Designing an antibody against a Microcystis head-tail joining protein

The site on this head-tail joining protein from Microcystis poses a problem of mixed chemistry. Oily side chains lie among charged and polar ones, so a binder must cover nonpolar surface without leaving polar groups cut off from both water and partners. All structures and binding effects described here are computational estimates, and none has been tested in the laboratory.

Target sequence: MLNENLDTFLDLDHFAVTATLGNVAVKVIFDDTFAAFELGAEGRSITAFGKSSDLINVSHGDGIEVNGIDYVVVGVQPQGDGAFTLLILKQQ

Starting antibody Fv: VH: EVQLQQSGPELVKPGASVKISCKASGYSFNYYFMNWVKQSHGKNLEWIGLIFPLNRNTRYNQKFKGKATLTVDKSSRTAYMELLSLTSEDSAVYYCARNDPFESPFDVWGAGTTVTVSS VL: DIQMTQTTSSLSASLGDRVTISCRASQDIDDNLHWYQQKPDGTVNLLIFYADKLQSGVPSRFSGSGSGTDYSLTISNLEQEDIATYFCQQLYSLPYTFGGGTKLEIK

Folding the sequences together gives this model.
């Protein structure tokens, strides 16, 4: 029963959301705050971050649905260790 | 490559506060949780909490709410922990360690920062 | 909170021995159990993740087993460099918790 402890709703599964790539569900960390300061650029980005194994077939131009909103992939950036992939998104 | 560089040892008086740092390199800092762990008497490990640098969201062990405050500076890829109202029970080694939000293990740890609270 | 118990706080063994370190969770943690090695200088390294998966670069003489509430770390062919304290950790639910540690010495 999920209503006994609110901390159960705040566990680490609530940092990741389910995104839909075609008809395949994957877990991603979604950020729509339009900030990507880690790379030293003042660029603004909507991003989805996930396991490279889940995102191996994603290419520029693919559609992705997050929280009921459709986006298009405009960048695919592997991370330094190769285990994770950062998707740069634009809202459709 | 992937490294967590922690600030040096701290000697502080009871009642004061201290802020220690953990500088990350070699990976995408924003997209990994930064955890803090207390080791008392060279033995017991206690998870203090985590911060997700991407959105600065935090989760704390209830035992450390009001004692520890976690922050980040994204531009310097540095995580901070401030400990408030220090007592002798706060004397410990404090580690930072990363994991990702998909519940992976703590695969990289800092070397630890010794905090000594003495009268 | 999930309590993690390592009932053996210290043990001594000879070079070449096989040792087993136990870890018990107060509830089922669905293999979300990880093992760390802390060297005498304080350096902490991941050894085993998800109960039985060996971290890259860790010698194959380390292995993990178990499920549910009962987990074990086995070190075969013990070497001098294995002098350390070994901790289990659950990442099943917050707060994350560690076992009390098992200190391994070579006699």

The prefixes H: and L: mark the antibody's heavy and light chains, each numbered sequentially. Residues without a prefix, such as H14 and L12, belong to the target. The site includes strands bearing I29, D31, F49, K51, F84 and L86, and a loop from D11 to A16. Each mutant is built on and compared with the reference, the best design so far, which is initially the starting antibody.

Mutant 1. In which direction does H:Y31R push binding? Prediction: downward. In CDR-H1, H:Y31 rests against F49, whereas the arginine mutant cannot be placed reliably on the target. A long, charged side chain may be a poor match for this nonpolar spot. The reference stands.

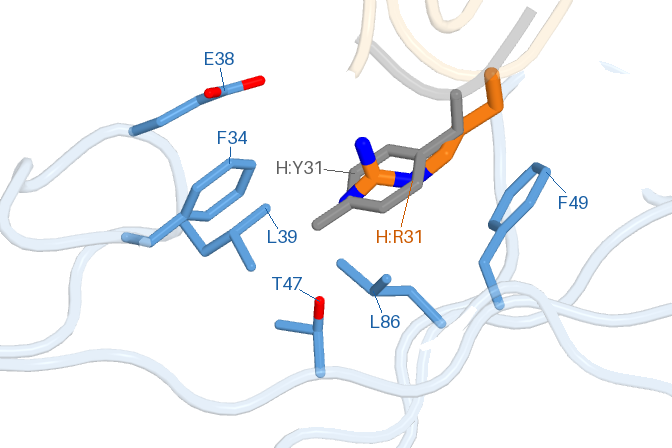
H:Y31R near F49, T47 and L86, with the old side chain gray, the new one orange and target residues blue. Throughout, dashed lines are the polar contacts of just the one model drawn; the text goes by what most predictions agree on, which may be fewer bonds.

Mutant 2. Which way does affinity for the target move with H:P101K? Prediction: downward. H:P101 in CDR-H3 lies against I29, and with lysine the model finds no dependable binding arrangement. Losing proline's compact, rigid ring could be responsible, as could the added charge. The change is dropped.

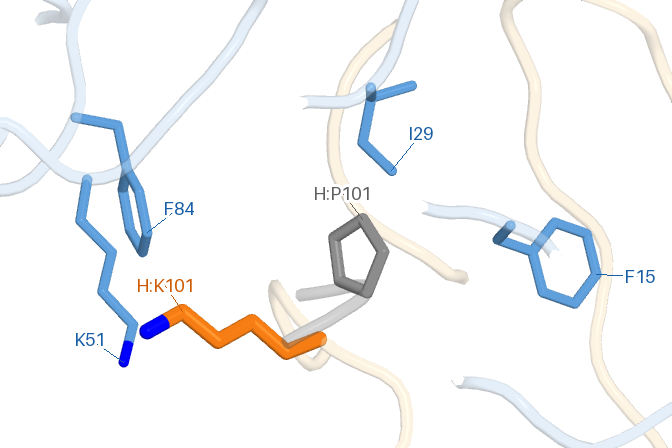
H:P101K laid onto the earlier design's pose, with F15, I29, K51 and F84.

Mutant 3. Is H:P105Y predicted to strengthen or weaken binding? Prediction: it strengthens binding. Neither residue at this CDR-H3 position touches the target consistently, so direct contacts do not explain the gain. The antibody does sit differently, perhaps because the loop's shape changes. This mutant becomes the reference.

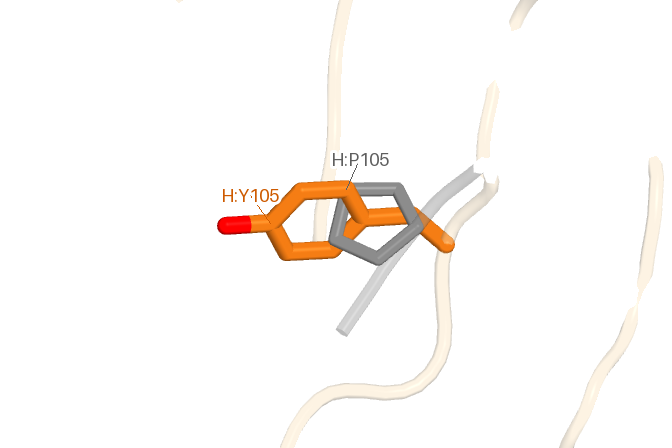
H:P105Y, with the old binder laid onto the new pose and no target residue close enough to be drawn.

Mutant 4. In which direction do H:Y32K and H:D100L together push binding? Prediction: downward. Both original residues, one in CDR-H1 and one in CDR-H3, lean on F84, and the mutant has no trustworthy bound structure. Disturbing two neighbors of that ring may be too much, though the blame cannot be divided. Neither change is kept.

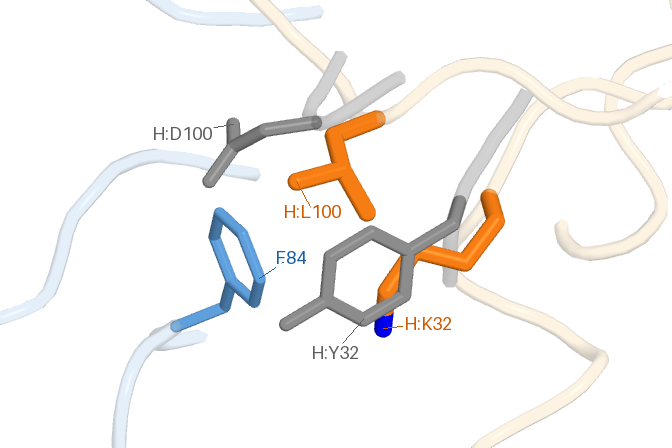
H:Y32K and H:D100L beside F84.

Mutant 5. Which way does affinity move with H:Y31P? Prediction: sharply upward. In the current reference, H:Y31 touches F49, G80 and F84 and hydrogen-bonds to Q79. Proline still meets F49, Q79 and F84, but gives up G80 and the hydrogen bond, and the salt bridge from H:E103 to K51 also disappears. Contacts alone do not account for the gain; proline may hold CDR-H1 in a suitable shape while offering a small nonpolar face. This is the new reference.

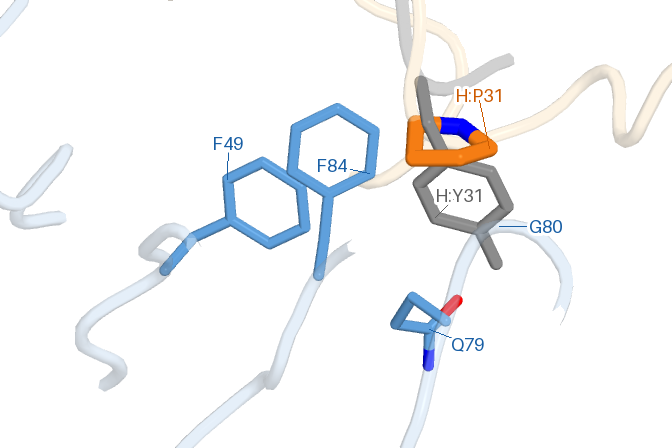
H:Y31P with F49, Q79, G80 and F84.

Mutant 6. Is H:P101F predicted to strengthen or weaken binding? Prediction: it weakens binding greatly. H:P101 now fits against I29 and F84, while phenylalanine leaves the antibody's placement uncertain. Since an uncharged replacement also fares poorly, size or backbone shape probably matters here. Proline stays.

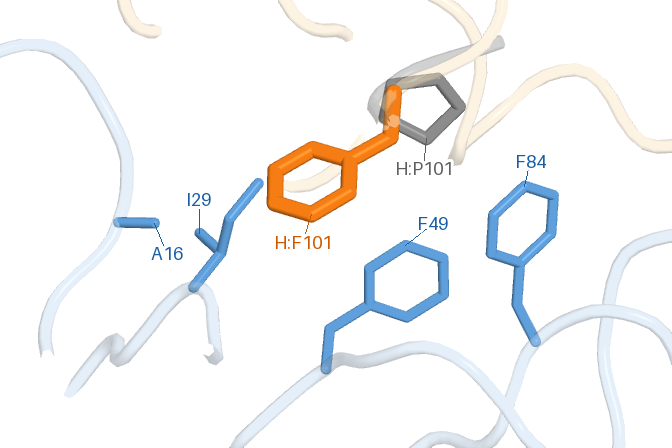
H:P101F among A16, I29, F49 and F84.

Mutant 7. In which direction do H:P31I and H:L54F push binding? Prediction: steeply downward. Isoleucine keeps F49 and F84 but loses Q79, while position 54 in CDR-H2 trades F49 for Q79 and L86. H:Y32 also leaves F84, and the salt bridge from H:K74 to E38 breaks. Lost rigidity or added bulk could each contribute, and the pair is discarded.

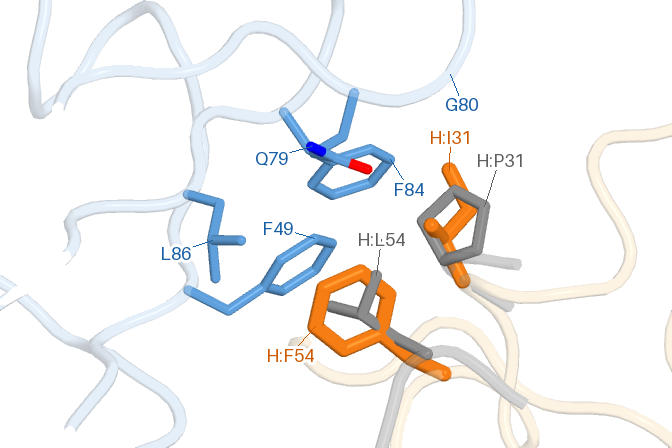
H:P31I and H:L54F with F49, Q79, G80, F84 and L86.

Mutant 8. Which way does affinity move with H:F102S? Prediction: downward. This CDR-H3 phenylalanine covers V28, I29, F49, G50, K51 and F84. Serine reaches only K51, and the antibody shifts. A small polar side chain apparently leaves this largely nonpolar patch unfilled. The reference is unchanged.

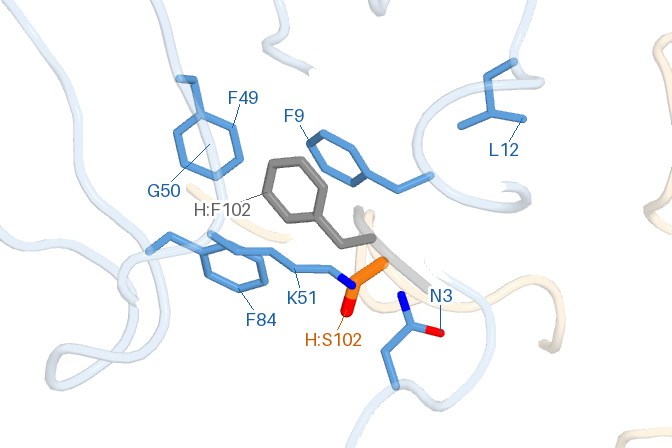
H:F102S near F49, G50, K51 and F84.

Mutant 9. Is H:F102Y predicted to strengthen or weaken binding? Prediction: it weakens binding. Tyrosine hydrogen-bonds to the backbone of K27 and K51 and still touches G50 and F84, but it loses V28, I29 and F49 as the antibody repositions. Satisfying the hydroxyl may draw the ring away from its nonpolar partners. Phenylalanine is retained.

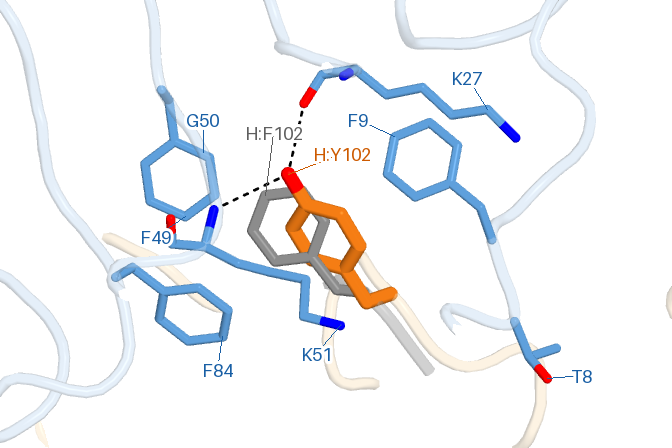
H:F102Y with K27, F49, G50, K51 and F84.

Mutant 10. In which direction does H:F102I push binding? Prediction: far downward. Isoleucine holds on to only I29 and K51, and the returning salt bridge from H:E103 to K51 does not compensate. Hydrophobicity alone seems insufficient, since a branched chain lacks the reach and flat face of a phenyl ring. The reference stands.

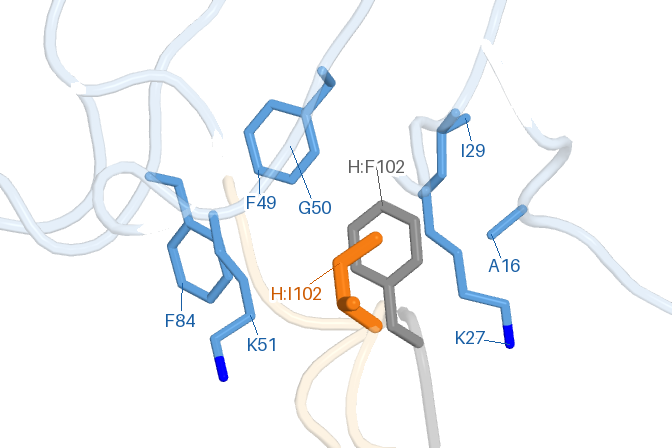
H:F102I with I29, F49, G50, K51 and F84.

Mutant 11. Which way does affinity move with H:L54A? Prediction: sharply downward. Leucine lies against F49, but alanine merely grazes A36 and F37 in a shifted complex, even as the H:E103 salt bridge to K51 reappears. The position probably needs enough length to reach F49. Alanine is not kept.

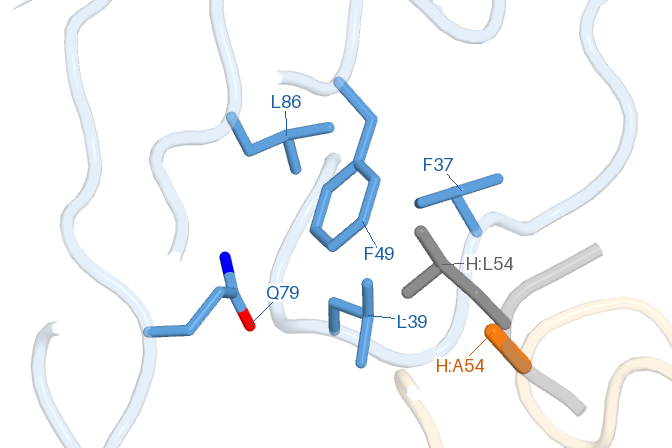
H:L54A near F37, F49, Q79 and L86.

Mutant 12. Are H:N57R, H:D100E and L:Y92D together predicted to strengthen or weaken binding? Prediction: they strengthen it. In CDR-H2, H:N57 only brushed D31; arginine forms a salt bridge with it, hydrogen-bonds to T33 and lies against F15. H:E100 maintains the F84 contact, while position 92 in CDR-L3 exchanges a faint touch on H14 for one on L12. Arginine's combination of charge and aliphatic stem is a plausible source of the gain, but it is not tested alone. All three changes enter the reference.

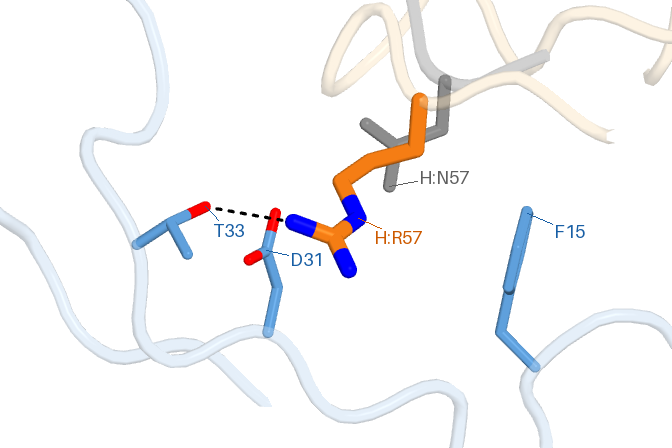
H:N57R with F15, D31 and T33.

Mutant 13. In which direction do H:N30T and H:L54R push binding? Prediction: upward. H:N30 in CDR-H1 had no lasting contact, and threonine just reaches Q79. H:R54 preserves leucine's contact with F49 and adds L86, a salt bridge with D31 and a hydrogen bond to T47. H:R59 gains hydrogen bonds to H14 and the D11 backbone, although the links from H:R57 to T33 and H:K74 to E38 are lost. Arginine seems suited to this border between oily and acidic surface, but the credit belongs to the pair. Both changes are carried forward.

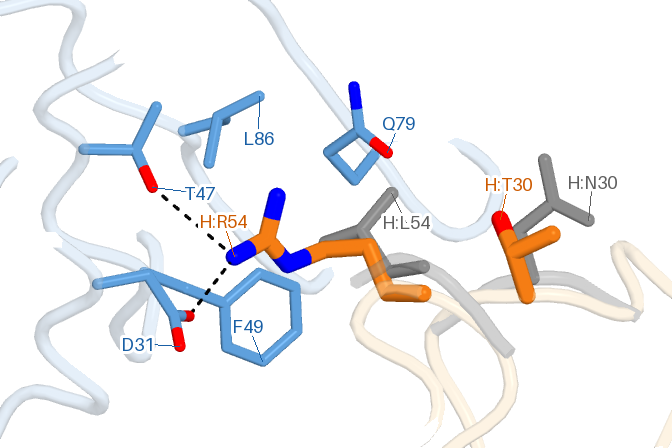
H:L54R and H:N30T with D31, T47, F49, Q79 and L86.

Mutant 14. Which way does affinity move with L:D31N and L:L91T? Prediction: downward. Position 31 in CDR-L1 makes no regular contact before or after. In CDR-L3, L:L91 presses against L12, which the shorter threonine hardly reaches. That thinner nonpolar contact is a likely cause, though the two changes are not separated. Both are dropped.

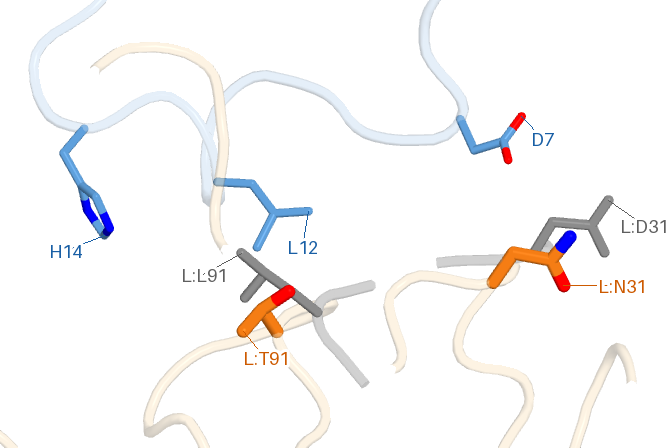
L:L91T and L:D31N with D7, L12 and H14.

Mutant 15. Are H:S28H and H:L50P predicted to strengthen or weaken binding? Prediction: they weaken it. In CDR-H1, histidine firms up serine's faint contact with G80 and hydrogen-bonds to D81. In CDR-H2, proline keeps leucine's contact with F15 but loses H14. The antibody shifts, H:F33 also leaves H14, and H:R59 loses its bond to the D11 backbone. The looser hold on this target loop may outweigh the new hydrogen bond. The reference is unchanged.

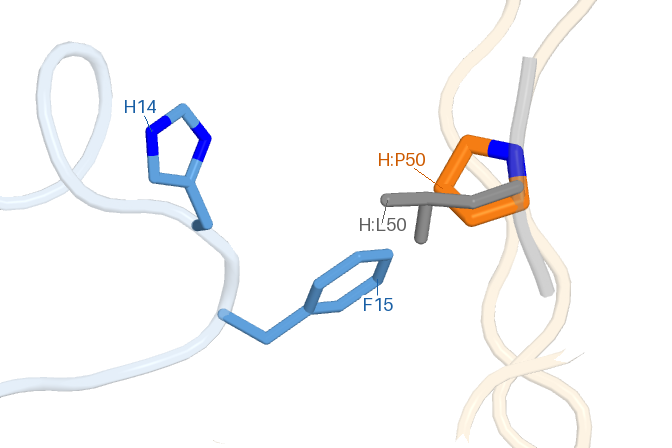
H:L50P beside H14 and F15.

Mutant 16. In which direction does H:R59H push binding? Prediction: downward. This CDR-H2 arginine forms a salt bridge with D11, hydrogen-bonds to its backbone and to H14, and lies along H14 and F15. Histidine scarcely touches F15, and H:F52 loses that ring too. Shorter and mostly neutral, histidine probably cannot span the same partners. Arginine stays.

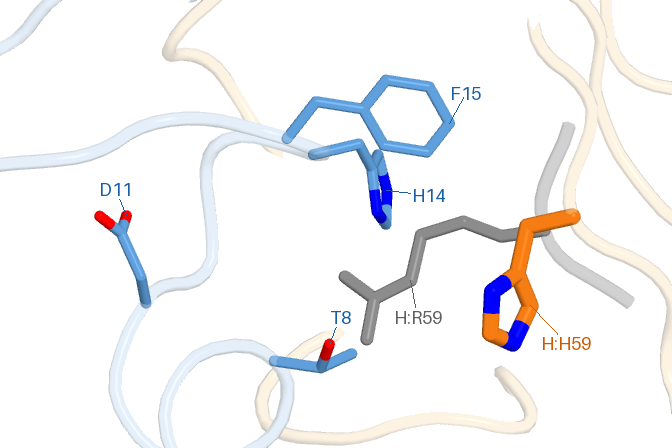
H:R59H with D11, H14 and F15.

Mutant 17. Which way does affinity move with H:P101M? Prediction: steeply downward. Methionine keeps proline's current partners, F49 and F84, and adds I29 and G50. However, H:F33 loses H14 and I29, and H:L50 loses H14. As with lysine and phenylalanine, a larger residue that frees the backbone may unsettle the surrounding fit. The change is discarded.

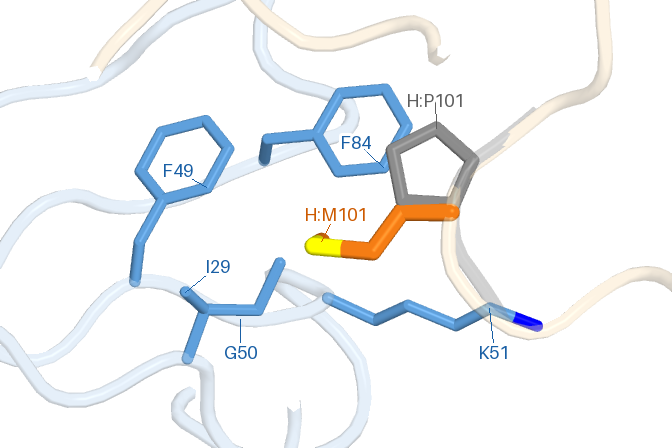
H:P101M among I29, F49, G50, K51 and F84.

Mutant 18. Is H:Y32N predicted to strengthen or weaken binding? Prediction: it weakens binding greatly. H:Y32 lies against F84, whereas asparagine finds no stable partner, and H:R59 loses its hydrogen bonds to H14 and the D11 backbone. The aromatic ring may both cover F84 and steady the wider interface. Tyrosine is retained.

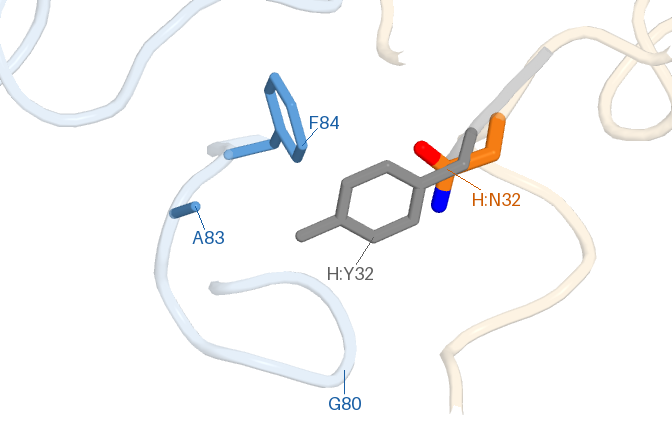
H:Y32N near G80, A83 and F84.

The best design overall is mutant 13, which carries H:N30T, H:Y31P, H:L54R, H:N57R, H:D100E, H:P105Y and L:Y92D. Its interface is modeled with confidence, and its predicted binding is far stronger than that of the starting antibody.

Final antibody Fv: VH: EVQLQQSGPELVKPGASVKISCKASGYSFTPYFMNWVKQSHGKNLEWIGLIFPRNRRTRYNQKFKGKATLTVDKSSRTAYMELLSLTSEDSAVYYCARNEPFESYFDVWGAGTTVTVSS VL: DIQMTQTTSSLSASLGDRVTISCRASQDIDDNLHWYQQKPDGTVNLLIFYADKLQSGVPSRFSGSGSGTDYSLTISNLEQEDIATYFCQQLDSLPYTFGGGTKLEIK

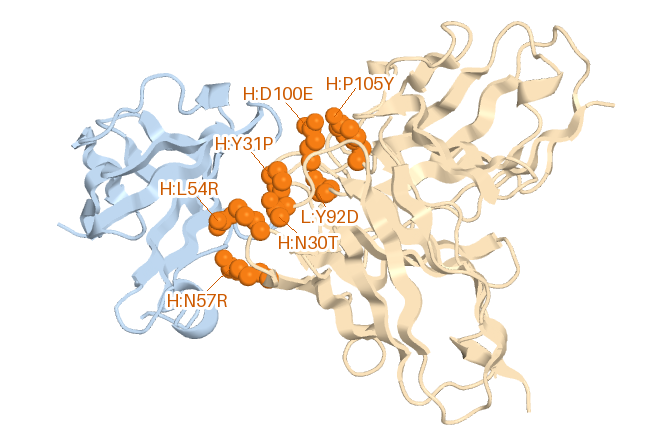
The whole final complex, with the target pale blue, the binder pale orange and side chains that differ from the start as orange spheres.

For this target, the predictions favor close nonpolar coverage of I29, F49 and F84. That means phenylalanine at H:102, an aromatic ring at H:32 and compact, rigid prolines at H:31 and H:101. Tyrosine at H:105 is also favored, apparently indirectly.

Around that core, the predictions favor long side chains that combine packing with positive charge. Arginines at H:54 and H:57, each introduced alongside other changes, pair with D31 while covering F49 and F15 respectively, and arginine at H:59 engages D11 and H14. The best design also keeps H:F33 and H:L50 against H14 and F15, and L:L91 against L12.

The predictions argue against larger residues at H:101, arginine at H:31, small, branched or hydroxyl-bearing replacements for H:F102, and shortening H:32, H:54 or H:59. An extra hydrogen bond or salt bridge is not expected to help when it comes at the cost of the nonpolar fit.